# Mutating a minibinder against a GNAT family acetyltransferase

The target is a GNAT family acetyltransferase from Nitrospinaceae.

Target sequence: MPETVAVREGRPEDALIITKYNRAMANETESKCLHTQTVLKGVQAGLARPELCRYFVAEVAGHVIGQAMITYEWSDWRNGQLWWLQSVYVHPDHRRQGVFRKLYRHIESLARTASDVRGIRLYVEEKNRSSQSVYAKLGLLPAGYHVYEREFE

Starting binder: DKEEKKIKEEKERLEEFRKKMRSLMSSFSSSSPSSSEKKDIIDQIKLLLAYFAAFIQNNSSGPDFEKAEDMMDVLQDLFIELVEEINQ

Predicted complex (target, then binder):
């Protein structure tokens, strides 16, 4: 059976499935059990504020099976924006079927048609060689930074 | 006739379900709920879980089945958290 994967903008009604996938991602990649109500509130807030982030989902027959989110960075050096690809997740049963590539190509197309977007970035764990290989084939190469942070209480 | 009545009844159940989902989602869009509000949210989640459980019993695979499983998983997580908060 041909399964058509369609990519679209996230909607408020996607909040529960996006919450599920954000929690699944955190569990799989960082062994963290995120508080569901906190994540749901964050997802709802993000869906309501497109100036902060935008969600994209991949669907098969009305069932969301993958997602990505972008956030924005102003780069004064480039007189323009860099888009950050975040919260990327594909349902395990739909992996290795080109779902991520479709999400990425959709976002890349939007970025290339925007007047002031200069590139796309993402974070990937240093030991995640598999994802690094996928990203390199799409033209996403190491930028030479380490992430340093100080969390506030 | 019978088929038209069945289709109309299913349409009405779907619309009621959508209303319940919208009501549930609005419960999380503002400040932290009170204990009374948490109990109301728990009752709403129970109804939605019953709906998805019945749907799963009538379906065994495919996108509609996967969607119902995903919804049950996240609703169950919310339910557990809220019950634990009330019991503290």

Every structure and outcome here is a computed prediction, not a laboratory measurement.

## Trial 1: K67Q/D70F

Against the starting design, K67Q/D70F sharply lowers predicted affinity. Binder K67 lies against target H63, while binder D70 touches target I17, forms a salt bridge with K20 and hydrogen-bonds to H63. The variant has no reliable placement. Phenylalanine cannot supply that salt bridge, a plausible cost, though either mutation could contribute.

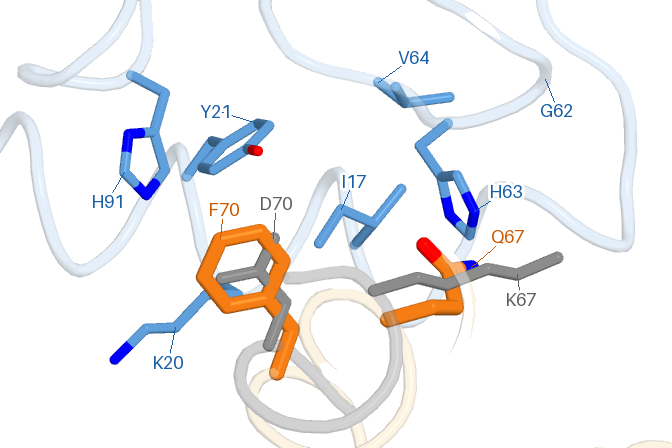
D70F and K67Q near target I17, K20 and H63, with old side chains gray, new ones orange and target residues blue. Each close-up shows one of several predicted models, with close polar atoms joined by dashes; some don't hold up in repeat predictions, and the text doesn't count them.

## Trial 2: S31P/S36A/K67Q

S31P/S36A/K67Q seems to help predicted binding and becomes the best design so far. Binder Q67 keeps the contact with target H63, and its amide adds a hydrogen bond to the V64 backbone. In the binder's loop, P31 gains a backbone hydrogen bond to target K41, while position 36 stays off the interface. The credit cannot be divided, but K67Q now looks the less likely culprit in trial 1.

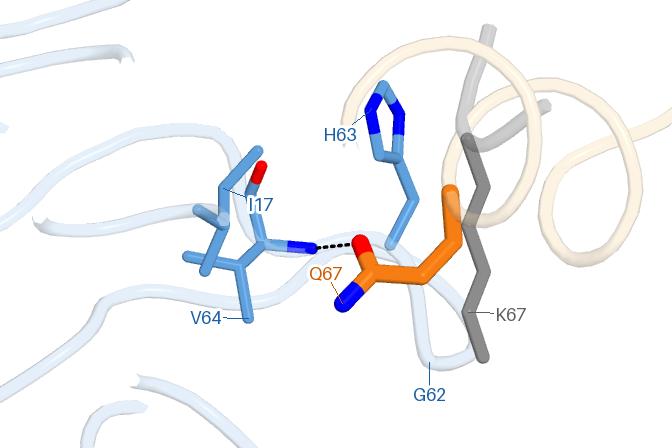
K67Q beside target I17, H63 and V64.

## Trial 3: D73S/E81D

The D73S/E81D variant loses much of its predicted affinity. Binder D73 forms a salt bridge with target K20, and binder E81 hydrogen-bonds to target H35, T36 and the backbone of T36 and Q37. No dependable complex emerges. Serine removes a charge, and the shorter aspartate may fall short of E81's partners.

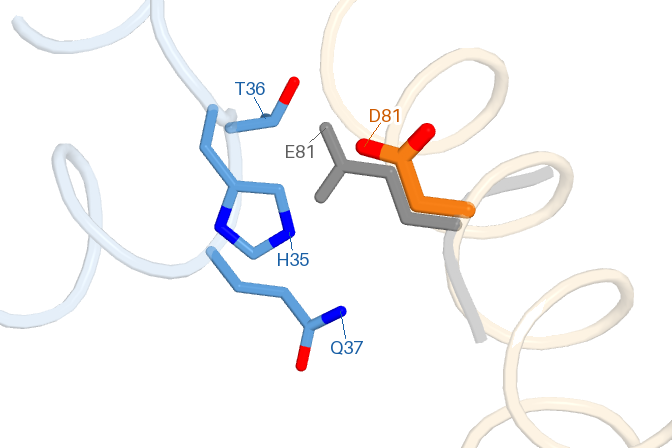
E81D laid onto the earlier pose, near target H35, T36 and Q37.

## Trial 4: S29A/M71E

Relative to the best design so far, S29A/M71E raises predicted affinity, and both mutations are kept. Binder A29 just grazes target Q44, and E71 rests against target L16 as methionine did. Binder F28 gains contact with target K41, while P31 loses its hydrogen bond there. Alanine may steady helix 1, but the contacts offer no clear explanation.

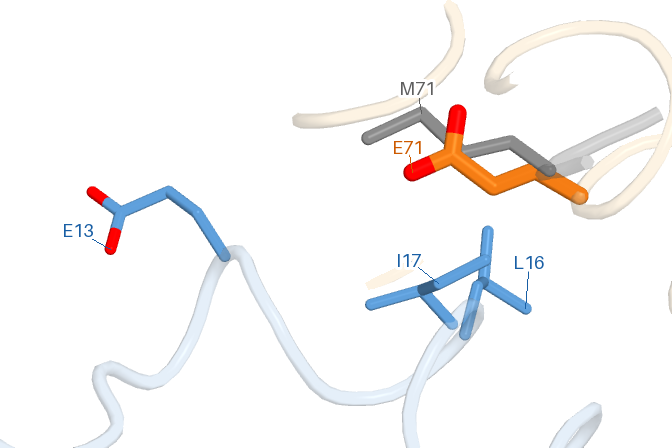
M71E beside target E13, L16 and I17.

## Trial 5: D70F/E81Q

D70F/E81Q seems to hurt predicted binding badly, leaving the binder's position uncertain. Phenylalanine removes the charge that binder D70 pairs with target K20. Glutamine matches binder E81 in length, but its neutral amide may be a poorer partner for the hydrogen-bond donors at target H35, T36 and Q37.

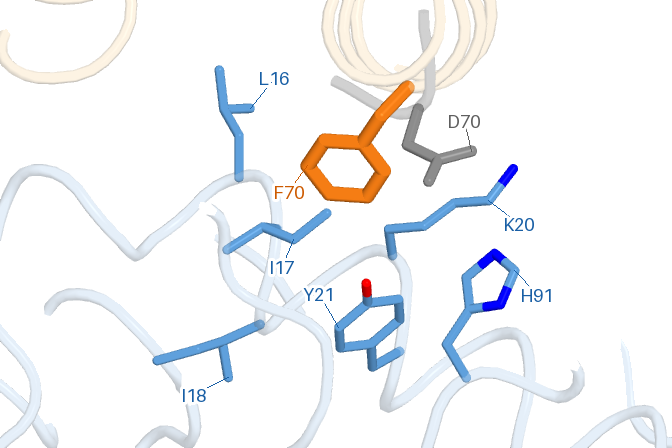
D70F laid onto the earlier pose, near target I17, K20 and H91.

## Trial 6: E71R/V74R

The E71R/V74R variant suffers a large predicted loss of affinity. Binder E71 touches target L16, and binder V74 nestles among target L16, T19 and K20. The variant finds no convincing fit. Long, positive arginines may crowd this patch and repel target K20.

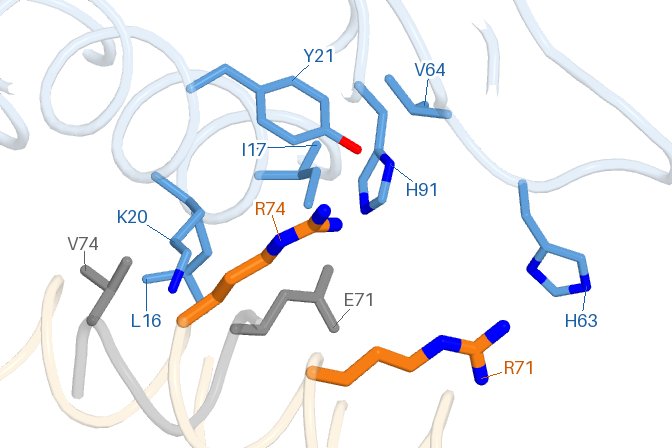
V74R and E71R laid onto the earlier pose, near target L16, I17 and K20.

## Trial 7: R22K/M25L

With the best design so far as the baseline, R22K/M25L raises predicted affinity and is carried forward. Binder position 22 makes no lasting target contact either way. L25 keeps methionine's contact with target L16 and its backbone hydrogen bond to Q44, but drops L40. The less flexible leucine may suit L16, although the contacts alone do not account for the gain.

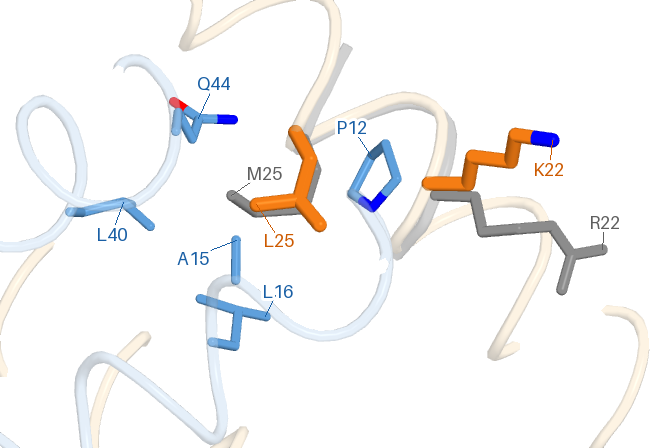
M25L and R22K with target L16, L40 and Q44.

## Trial 8: F28I/D70F

F28I/D70F seems to hurt predicted binding. Binder F28 spans target Q37, L40 and K41, whereas the smaller isoleucine keeps only L40 and the backbone hydrogen bond to K41. Binder F70 touches target I17, K20 and H91, so the ring can fit. Its added contact may not repay the lost salt bridge with K20.

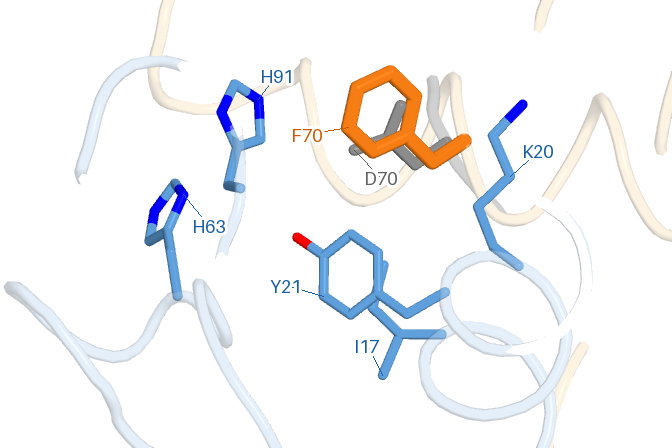
D70F among target I17, K20 and H91.

## Trial 9: N58D/D70F/E81Q

The N58D/D70F/E81Q variant loses heavily in predicted affinity and has no trustworthy placement. Binder N58 sits off the interface in helix 2. As in trial 5, the likelier cause is losing the binder carboxylates that face target K20 and the H35–Q37 stretch, which D58 does not offset.

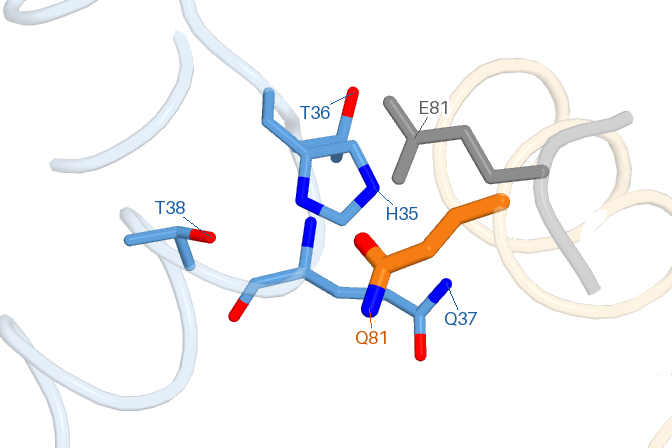
E81Q laid onto the earlier pose, near target H35, T36 and Q37.

## Trial 10: E37Q/S60P

Compared with the best design so far, E37Q/S60P lowers predicted affinity. Neither binder position holds a target contact before or after, so contacts do not explain the drop. Removing a charge from helix 2 or stiffening the following loop might disturb the binder's own fold.

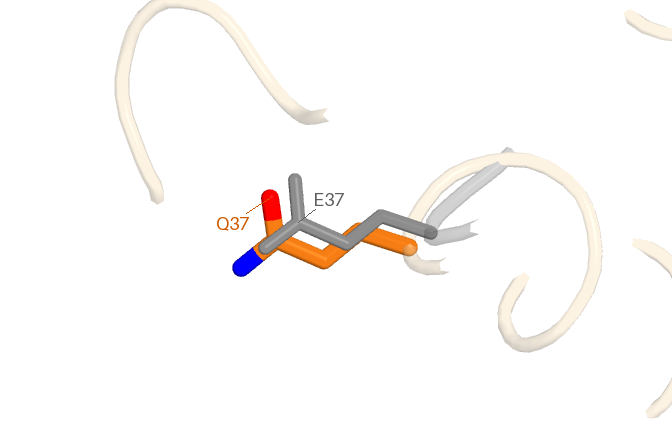
E37Q, with no target residue close enough to draw.

## Trial 11: F28I/L78V

F28I/L78V seems to matter little for predicted binding and is not kept. Binder I28 again retains target L40 and the backbone hydrogen bond to K41. Binder V78 adds target T36 to leucine's contact with Q37, and binder E81 gains contact with Q37. Smaller hydrophobic residues appear tolerable here, which points toward D70F in trial 8, though V78 could be compensating.

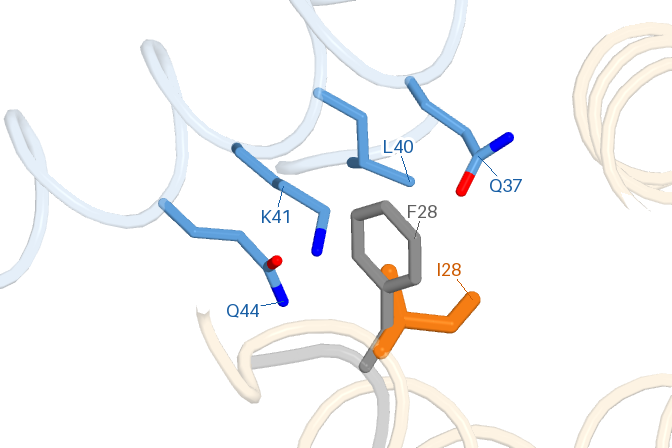
F28I beside target Q37, L40 and K41.

## Trial 12: F28D/D70Q

The F28D/D70Q variant shows a steep fall in predicted affinity, with no credible complex. Aspartate puts a charge where binder F28 covers hydrophobic target L40. Glutamine cannot reproduce binder D70's salt bridge with target K20. Either could be costly.

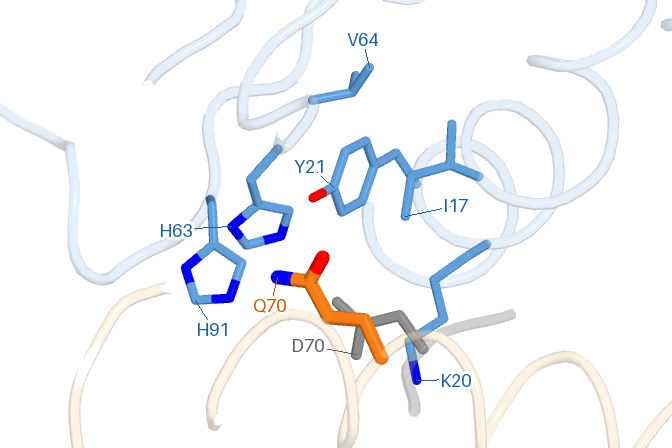
D70Q laid onto the earlier pose, near target I17, K20 and H63.

## Trial 13: E66H/V74W

Against the best design so far, E66H/V74W greatly lowers predicted affinity. Binder E66 leans on target H63, and binder V74 sits among target L16, T19 and K20. The variant's placement is unresolved. Tryptophan, like arginine earlier, may be too bulky for position 74, but H66 could share the blame.

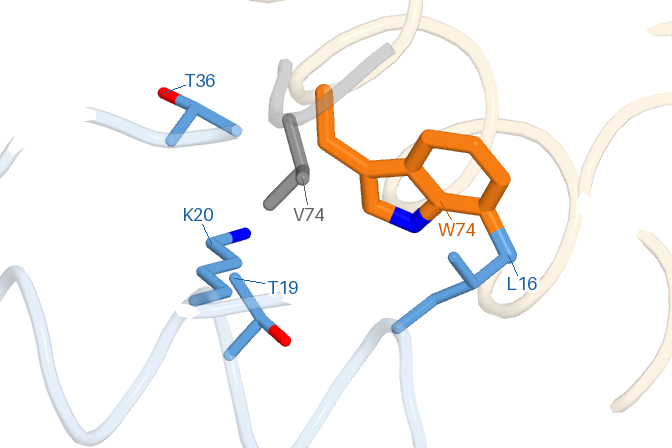
V74W near target L16, T19 and K20.

## Trial 14: F28Q/D77E

F28Q/D77E seems to hurt predicted binding severely, and no reliable pose results. Glutamine replaces binder F28's ring with a polar group beside target L40. Binder D77 forms a salt bridge with target R23, and glutamate keeps the charge but may overshoot.

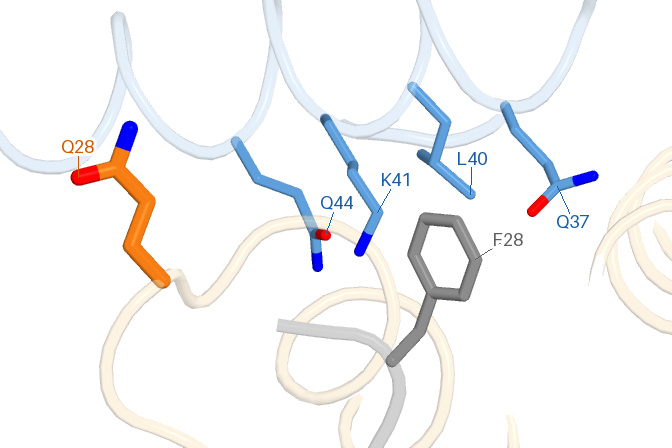
F28Q laid onto the earlier pose, near target Q37, L40 and K41.

## Trial 15: D70E/D77L

The D70E/D77L variant gives up much of its predicted affinity and cannot be placed with confidence. Leucine removes the charge that binder D77 pairs with target R23. Binder E70 stays acidic, but its extra length may fit poorly between target I17 and K20.

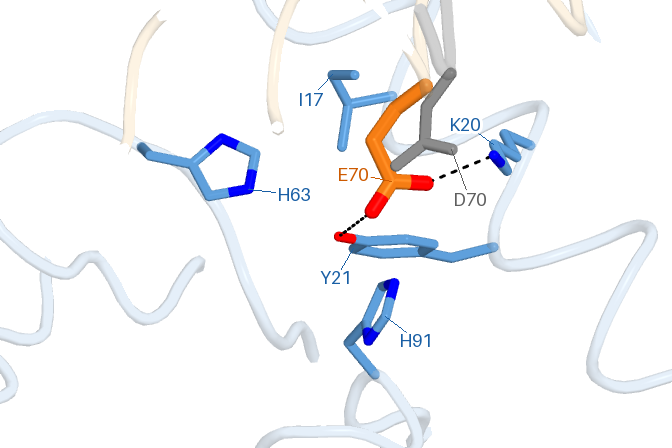
D70E near target I17, K20 and H63.

## Trial 16: Q67Y/L82Q

Relative to the best design so far, Q67Y/L82Q markedly lowers predicted affinity. Binder Y67 touches target I17, H63 and V64 but loses glutamine's hydrogen bond to the V64 backbone. Binder Q82 trades leucine's nonpolar contact with target Q37 for a hydrogen bond. The new interactions apparently do not make up for the old ones.

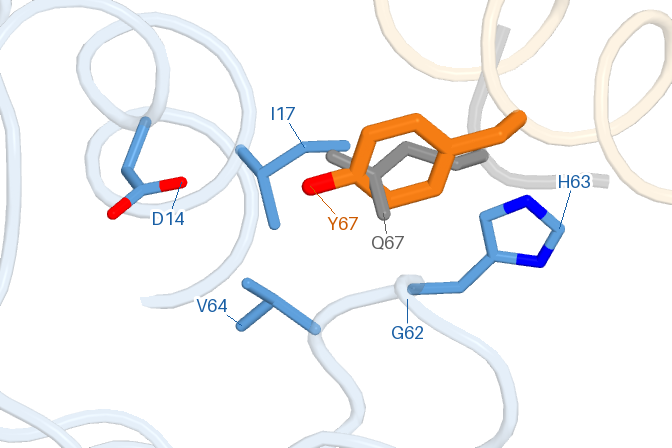
Q67Y beside target I17, H63 and V64.

## Trial 17: L25Q/A29D

L25Q/A29D seems to hurt predicted binding considerably. Binder Q25 still meets target L16 but loses the backbone hydrogen bond to Q44. Binder D29 gives up alanine's faint contact with Q44, and F28 loses target Q37. Polar side chains may seat helix 1 poorly on this partly hydrophobic surface.

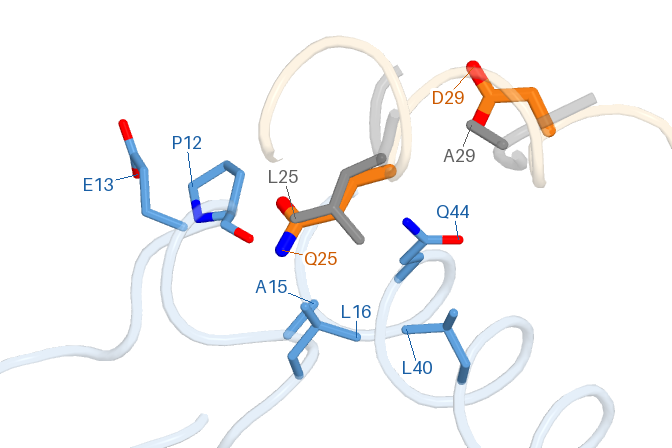
L25Q and A29D near target L16, L40 and Q44.

## What the target wants from a binder

The best design overall comes from trial 7 and carries R22K/M25L/S29A/S31P/S36A/K67Q/M71E. Its modelled interface is confident, and it is predicted to bind far better than the starting design.

Final binder: DKEEKKIKEEKERLEEFRKKMKSLLSSFASPSPSSAEKKDIIDQIKLLLAYFAAFIQNNSSGPDFEQAEDEMDVLQDLFIELVEEINQ

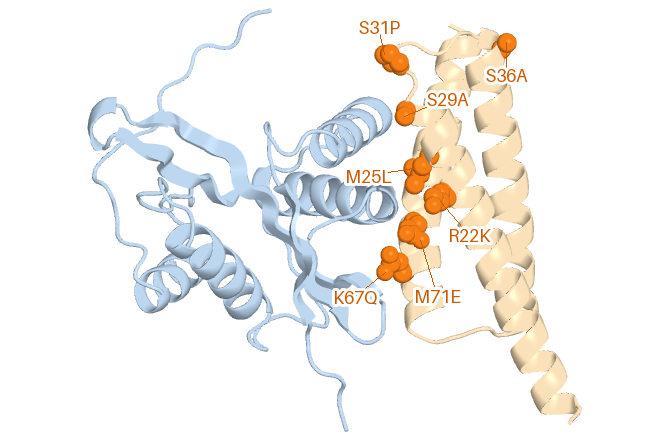
The final complex, with the target pale blue, the binder pale orange and changed side chains as orange spheres.

Mutations always come in groups, so preferences at single positions are inferences. The predictions favor hydrophobic binder residues around target L16: M21, L25, L75 and a compact V74. Binder position 28 needs a nonpolar side chain over target L40, either phenylalanine or, alongside V78, isoleucine. Binder L78 and L82 rest against target Q37.

Along helix 3, the predictions favor acids: binder D70 and D73 for target K20, D77 for target R23, and a full-length E81 for the hydrogen bonds at target H35–Q37. Glutamine at binder position 67 suits the exposed backbone of target V64.

They disfavor removing or resizing those acids, bulky residues at binder positions 67 and 74, and polar residues at 25, 28 and 82. Even mutations away from the interface can lower predicted affinity.